# Designing a nanobody against aspartate 1-decarboxylase

The target is a bacterial aspartate 1-decarboxylase, an enzyme that makes β-alanine.

Target sequence: MQKIILNSKIHRMLVTNKNINYEGSIEIDKEILDLSNIHEGEMVQVVNLNTGERFETYTIAGKPGSRVCALNGGAARKGEIGDLLLIMSYCIIDLDKIETHKPTILIMGEGNEVKAKK

Starting nanobody, numbered sequentially: QVQLQESGGGLVQAGGSLRLSCAASERPISDYAVGWFRQGPGKEREFAAAIEAKVGVTYYADSVKGRFTISRDNDKNTVYLQMNSLKPDDTAVYYCAAVDPNRDYEFGDLSSYNYWGQGTQVTVSS

The predicted pose of the binder on its target:
Amino acid sequence: MQKIILNSKIHRMLVTNKNINYEGSIEIDKEILDLSNIHEGEMVQVVNLNTGERFETYTIAGKPGSRVCALNGGAARKGEIGDLLLIMSYCIIDLDKIETHKPTILIMGEGNEVKAKK
Amino acid sequence: QVQLQESGGGLVQAGGSLRLSCAASERPISDYAVGWFRQGPGKEREFAAAIEAKVGVTYYADSVKGRFTISRDNDKNTVYLQMNSLKPDDTAVYYCAAVDPNRDYEFGDLSSYNYWGQGTQVTVSS
């Protein structure tokens, strides 16, 4: 038996850019993706903490160290620059692995600095 | 257990530069998040800078942003704090600290760090 379980969560990621004319995606600084164990192309669930909007999209890697979080294409209609996001990835694991599974949680600080890792 | 030894402190004139070293032994430094803290005369120990374990994401206190740079050399098992544009207010004992590899941590929180060096004095004269 397999379960869908939280793999990673990025808490309070600030929207820095948006571009309706790009392909639909969420673009995230490569260093933040690496630290959160989220890979480019991975599907994520996004919650806009300012509006309550929820949507799914895939990630693309932004310039490492840029601290970018861009809402591209259709995702650009789901938030504004300055909004805070919750970004979650999920994994499928065997039931017997759940007790040892530990999701990666990042707490973001001002300007998308990583403040804490849990 | 990782053991930490700071070095590189000393006396420097305002506007000068100094590089601190935090040499690790017994364990690879790359397995730990490492922070620099400082305690000025009559003050509480405060956060300066940190570097995350393997990915190496950095975090800085507002008071040192743009002036201090934390870095890591895994081959020398050492974390560095490059301090530029030093001010008299930077005078402090500087401590290196590390977080237990599997614990939750907040970079700027003293209580997150399990392993501490003994400190090195930095004095900035006007």

The site combines the target's C-terminal strand, Glu113 to Lys118, with a helical patch around Asp34 and Leu35. The nanobody's CDR3 loop lies along the strand, while CDR2 reaches both regions. None of these binders has been made or tested, so all structures and outcomes are computed. Each variant is built on, and compared with, the running best.

## Serine in place of Asn114

What does a smaller polar residue do here in CDR3?

Prediction: Predicted affinity is essentially unchanged. Neither side chain steadily touches the target, and a new contact between binder Tyr59 and target Lys115 brings no evident benefit. The starting design stays.

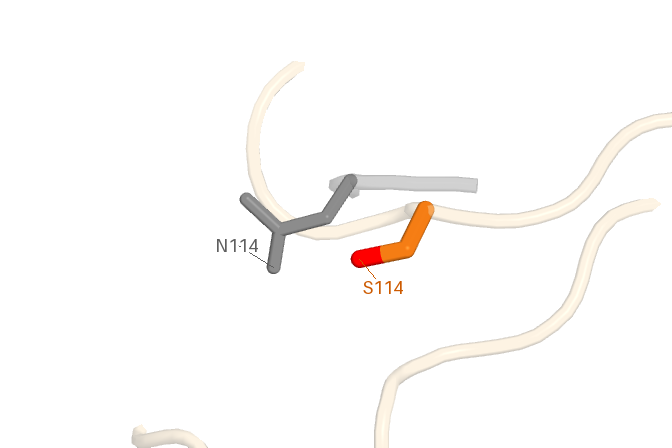
Serine in place of Asn114, with old side chains gray, new ones orange and target residues blue, though none is near enough to appear here. Here and below, any dashes link polar atoms that lie close in one sampled model; the discussion ignores those that don't recur across predictions.

## Aspartate in place of Ala53

How does CDR2 respond to another negative charge?

Prediction: The variant is predicted to bind more weakly. It has no reliable docked arrangement, and since Ala53 makes no lasting target contact, the interface offers no explanation.

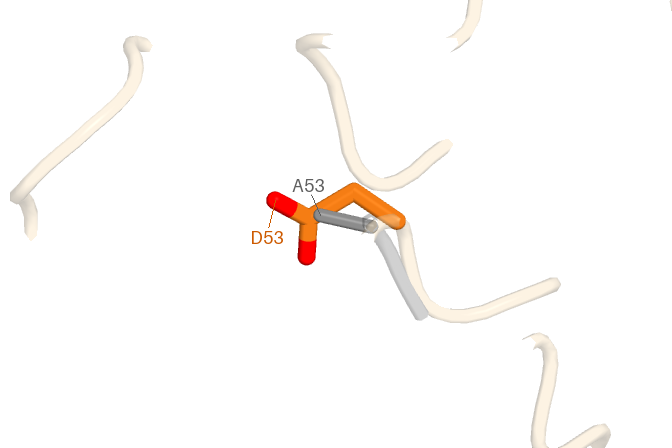
Aspartate in place of Ala53, with no target residue nearby.

## Tryptophan in place of Asp104

What follows from a large aromatic ring in CDR3?

Prediction: Predicted affinity falls sharply. Asp104 rests against target Lys118, while the variant cannot be placed with confidence. A small acid plausibly suits this lysine-rich stretch better.

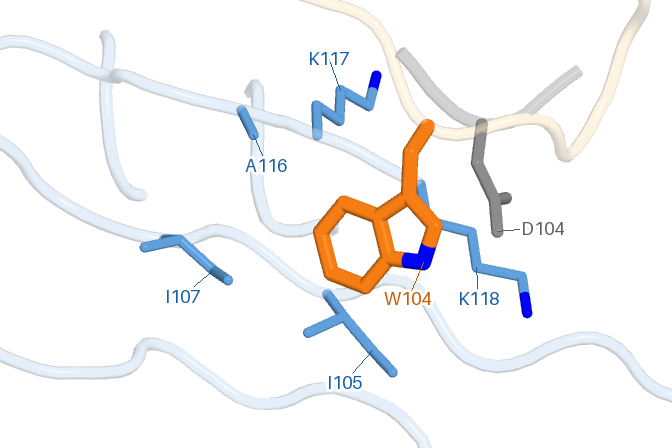
Tryptophan in place of Asp104, near target Ala116, Lys117 and Lys118.

## Tyrosine in place of Asp104

And a smaller ring bearing a hydroxyl?

Prediction: This is also a much poorer predicted binder, with an uncertain placement. Tyrosine likewise adds bulk and removes the negative charge beside target Lys118, and either could be responsible.

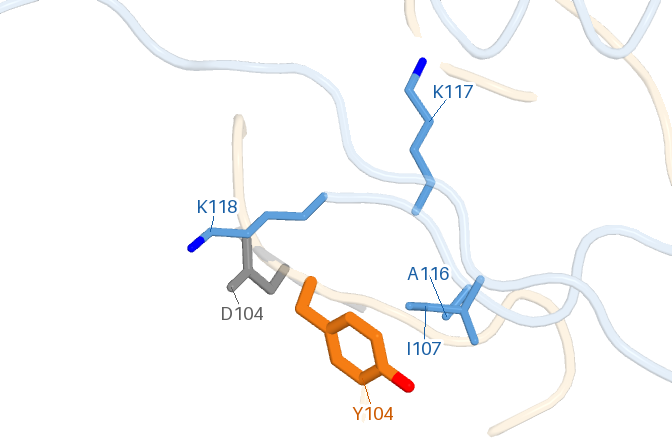
Tyrosine in place of Asp104, near target Ala116, Lys117 and Lys118.

## Serine in place of Pro28, isoleucine in place of Glu106

What happens when CDR1 loses a proline and CDR3 an acid?

Prediction: The variant is predicted to bind worse, and no dependable complex emerges. Pro28 has no steady target contact, whereas Glu106 touches target Ala116 and forms a salt bridge with Lys115. Either change could be the cause.

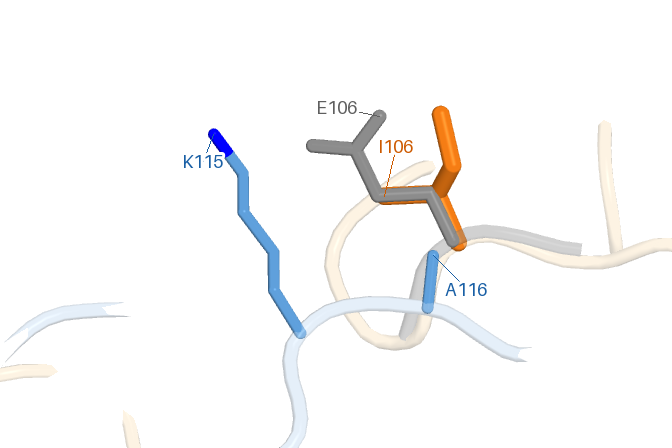
Isoleucine in place of Glu106, beside target Lys115 and Ala116.

## Glycine in place of Arg103, isoleucine in place of Glu106

What if CDR3 sheds two opposite charges?

Prediction: The variant is predicted to bind about as well, and is not kept. Ile106 gives up the salt bridge but still touches target Ala116. Gly103 grazes target Lys117, which arginine does not steadily reach, and binder Tyr59 meets Lys115. The bridge appears dispensable in this combination.

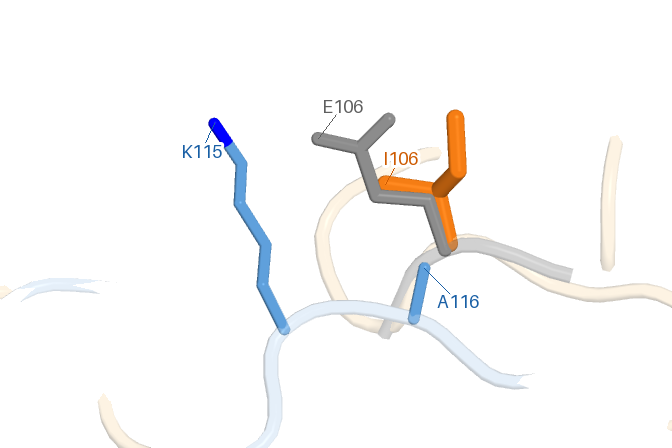
Isoleucine in place of Glu106, with target Lys115 and Ala116.

## Aspartate in place of Arg103, leucine in place of Glu106

What about reversing the first charge and replacing the second with leucine?

Prediction: Predicted affinity falls steeply, and the binding geometry is unresolved. Leucine cannot form a salt bridge with target Lys115, but neither can isoleucine, so leucine's shape or the charge reversal may matter.

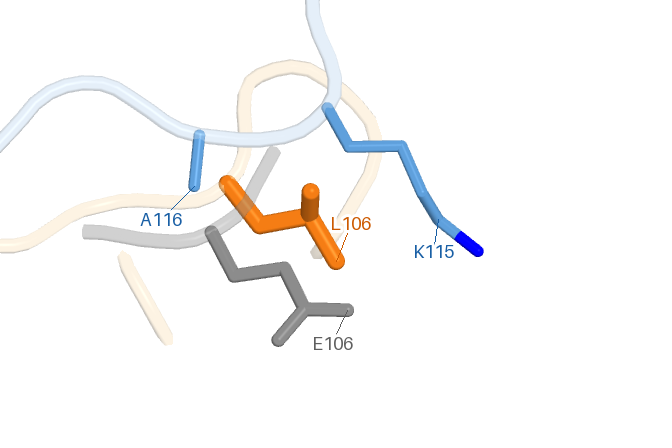
Leucine in place of Glu106, beside target Lys115 and Ala116.

## Tryptophan in place of Tyr105

How does one aromatic residue compare with another in CDR3?

Prediction: The variant is predicted to bind far more weakly, with no trustworthy fit. Tyr105 lies against target Lys117, and their backbones share a hydrogen bond. The larger ring may disturb that pairing.

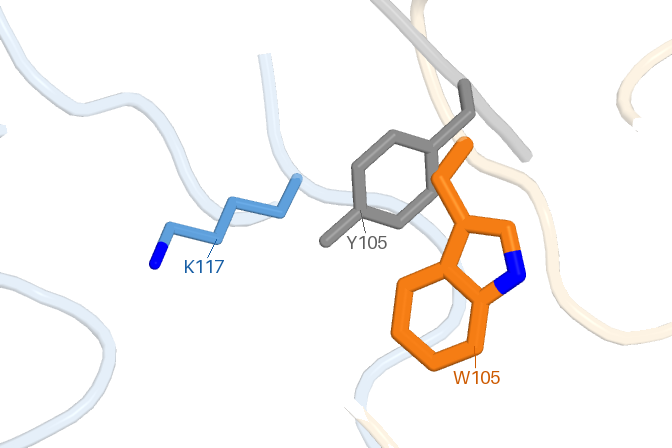
Tryptophan in place of Tyr105, beside target Lys117.

## Valine in place of Ala33, isoleucine in place of Glu106

What does isoleucine do alongside a larger CDR1 residue?

Prediction: The variant is predicted to bind much more tightly and becomes the running best, carrying both changes forward. Ile106 trades the Lys115 salt bridge for a nonpolar side chain against target Ala116, and binder Tyr59 reaches Lys115. Both features also appear in the glycine variant, so they do not explain the gain. Like alanine, Val33 has no steady target contact. It might support the loops from within, but neither change is tried alone.

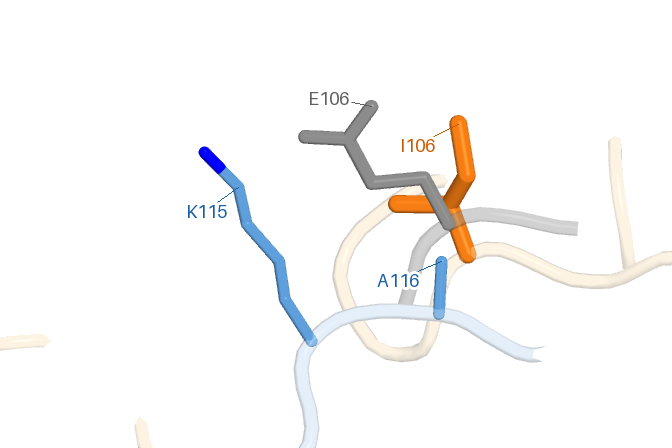
Isoleucine in place of Glu106, next to target Lys115 and Ala116.

## Leucine in place of Tyr59, histidine in place of Tyr105

What comes of replacing tyrosines in both CDR2 and CDR3?

Prediction: This is a poorer predicted binder. Leu59 still touches target Glu113 and Lys115, His105 keeps both interactions with Lys117, and binder Phe107 adds a contact with Ala116. These contacts leave the decline unexplained.

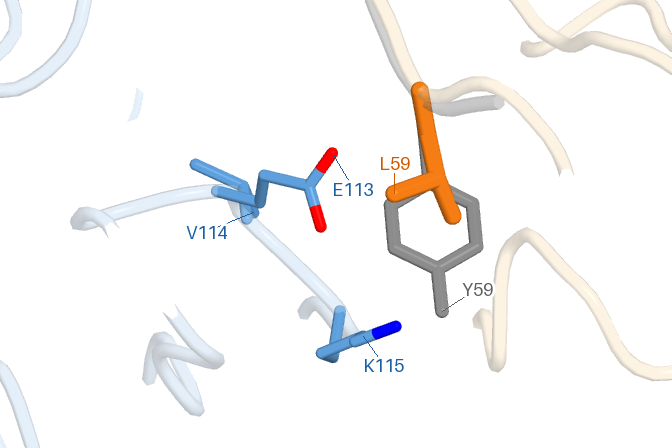
Leucine in place of Tyr59, beside target Glu113, Val114 and Lys115.

## Aspartate in place of Phe107

What happens when an acid replaces this CDR3 ring?

Prediction: The variant is predicted to bind far worse, and its position is uncertain. Phe107 covers target Val114 and Lys115 and hydrogen-bonds to the latter, backbone to backbone. A short, charged group probably suits valine's greasy surface poorly.

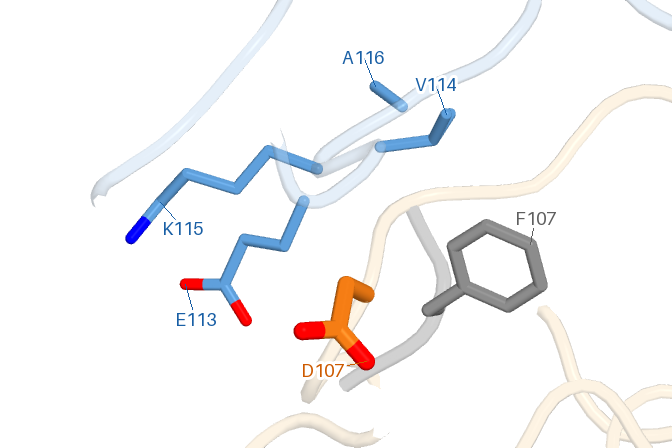
Aspartate in place of Phe107, along target Glu113 to Ala116.

## Arginine in place of Pro101

What does a flexible, positive residue do early in CDR3?

Prediction: Predicted affinity rises, and Arg101 joins the running best. Both residues make a backbone hydrogen bond to target Lys117, so no new contact accounts for the gain. Removing proline's constraint may let the loop settle more comfortably.

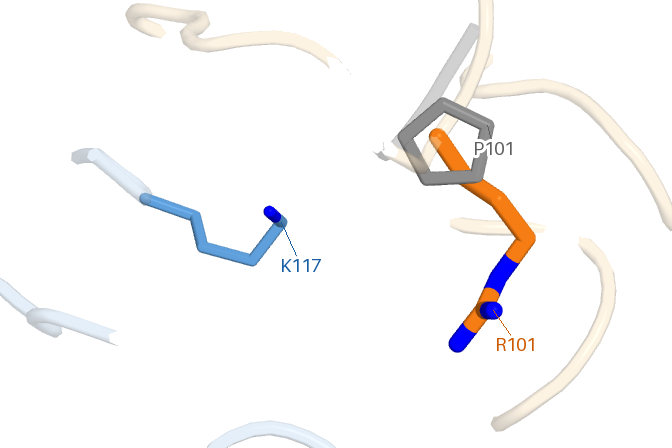
Arginine in place of Pro101, near target Lys117.

## Aspartate in place of both Glu52 and Arg103

What follows from shortening a CDR2 acid and reversing a CDR3 charge?

Prediction: The variant is predicted to bind more weakly. Glu52 rests on target Leu35, which Asp52 only brushes, while position 103 grazes target Lys117 either way. Lost reach is a plausible cause, though the two changes cannot be separated.

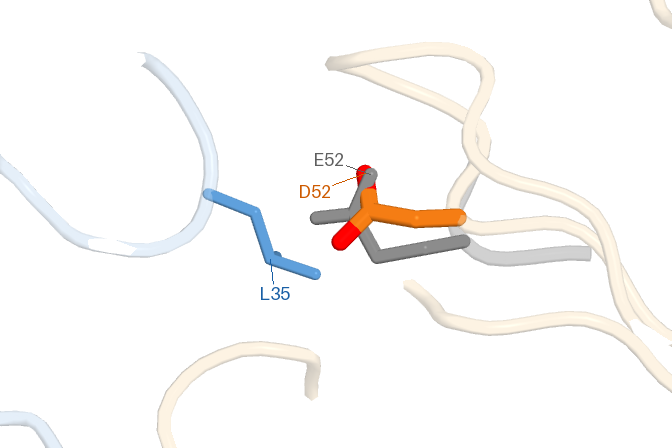
Aspartate in place of Glu52, beside target Leu35.

## Arginine in place of Tyr105

How does a long, basic side chain fare here?

Prediction: Predicted affinity falls greatly, and no convincing complex forms. Tyrosine can lie along the hydrocarbon stem of target Lys117, whereas arginine removes that ring and may bring like charges together.

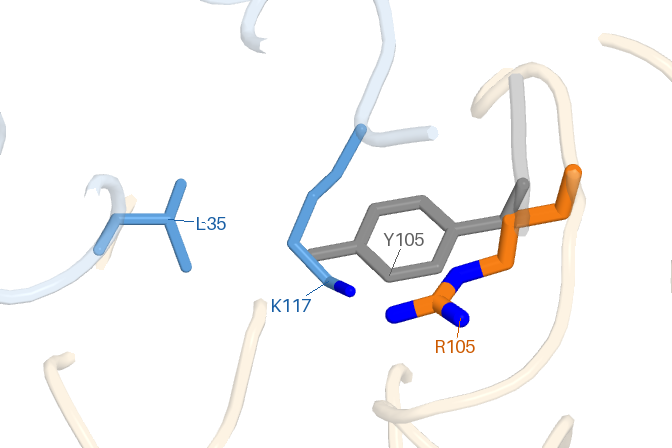
Arginine in place of Tyr105, overlaid on the earlier design's pose near target Leu35 and Lys117.

## Valine in place of Phe107

What about a smaller residue that remains hydrophobic?

Prediction: This is a far poorer predicted binder. The backbone bond to target Lys115 survives, but the packing against Val114 and Lys115 disappears. CDR2 contacts shift too: Val57 leaves target Val114, Tyr59 moves from Lys115 to Val114, and Val55 meets Leu35. Together with the aspartate result, this suggests that the ring's broad surface matters.

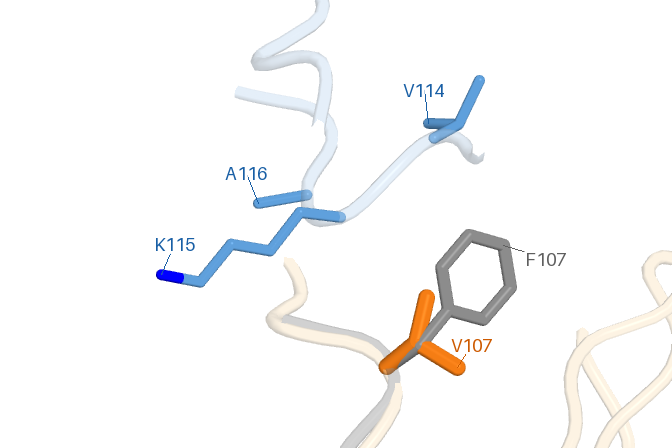
Valine in place of Phe107, beside target Val114, Lys115 and Ala116.

## Glutamine in place of Asp104

What does a neutral amide do at this position?

Prediction: The variant is predicted to bind worse. In the running best, Asp104 forms a salt bridge with target Lys102 and touches Lys118; glutamine keeps only the latter contact. All three replacements remove the charge, suggesting that it matters, and the rings' bulk may add to the cost.

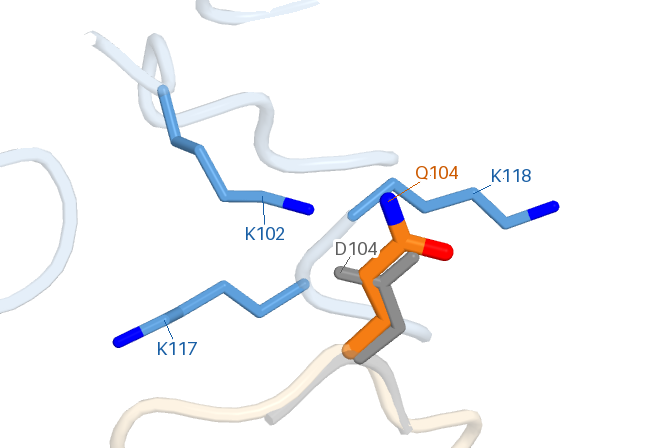
Glutamine in place of Asp104, among target Lys102, Lys117 and Lys118.

## Lysine in place of Val57, glutamate in place of Tyr105

What happens when CDR2 and CDR3 each gain a charge?

Prediction: The variant is predicted to bind much more weakly, with no credible placement. Val57 nestles against target Glu31, Leu35 and Val114, and Tyr105 against Lys117. Each new charge has a potential partner, but lost nonpolar packing at either position may outweigh that attraction.

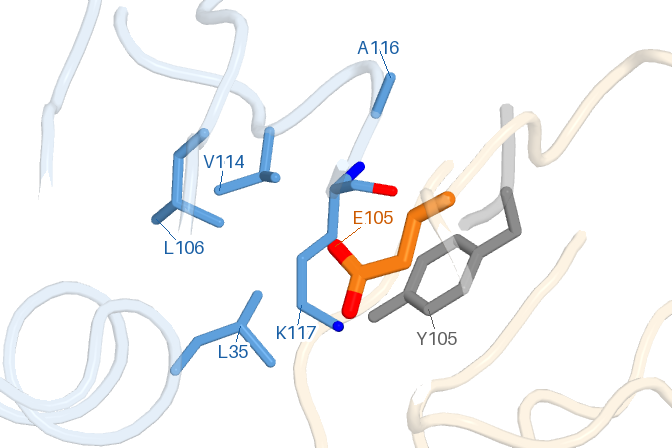
Glutamate in place of Tyr105, overlaid on the earlier design's pose near target Leu35, Val114 and Lys117.

## Valine in place of Tyr105, leucine in place of Ile106

How do two neighboring aliphatic changes play out?

Prediction: Predicted affinity falls. Val105 keeps the backbone bond to target Lys117 but loses the packing, and Leu106 only skims Lys115 and Ala116. Binder Val55, Tyr60 and Phe107 gain contacts with target Leu35, Glu113 and Ala116, respectively, apparently too little to offset a looser fit.

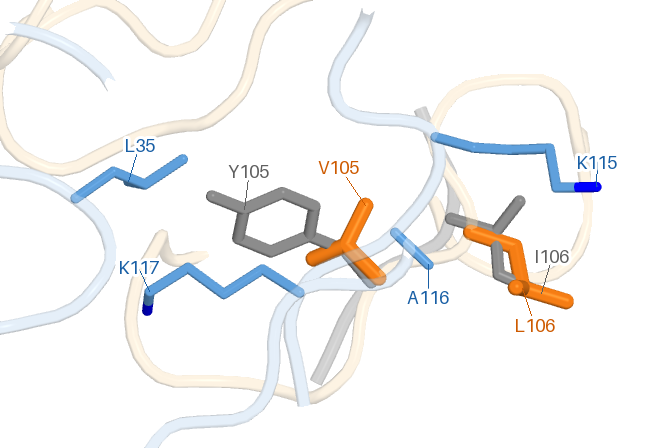
Valine in place of Tyr105 and leucine in place of Ile106, near target Leu35 and Lys115 to Lys117.

## The final design

The overall best carries Val33, Arg101 and Ile106. It is predicted to bind far better than the starting nanobody, with a confidently modelled interface.

Final sequence: QVQLQESGGGLVQAGGSLRLSCAASERPISDYVVGWFRQGPGKEREFAAAIEAKVGVTYYADSVKGRFTISRDNDKNTVYLQMNSLKPDDTAVYYCAAVDRNRDYIFGDLSSYNYWGQGTQVTVSS

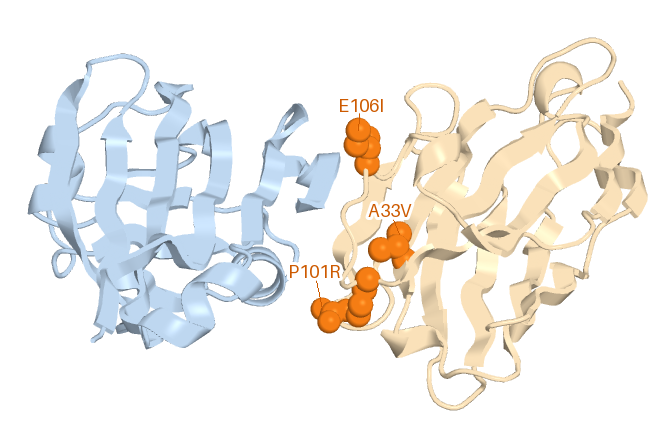
The final complex, with the target pale blue, the binder pale orange and changed side chains as orange spheres.

## What this target wants

The predictions favor a CDR3 that pairs its backbone with the target strand: binder Tyr105 with Lys117, and Phe107 with Lys115. Both rings also supply packing, and every variant replacing either fares worse. Position 104 appears to need a small acid near target Lys102 and Lys118. Arginine is preferred to proline at 101, and nonpolar Ile106, against target Ala116, is favored when paired with Val33.

In CDR2, the models favor keeping Glu52 on target Leu35, Val55 and Val57 against the helical patch, and Tyr59 over Glu113 and Lys115. Framework Lys65 adds a salt bridge to target Glu113.

The predictions argue against aromatic bulk at 104, tryptophan or charge at 105, small residues at 107 and aspartate at 53. Adding an acid merely because a target lysine is nearby does not appear to make up for a lost ring.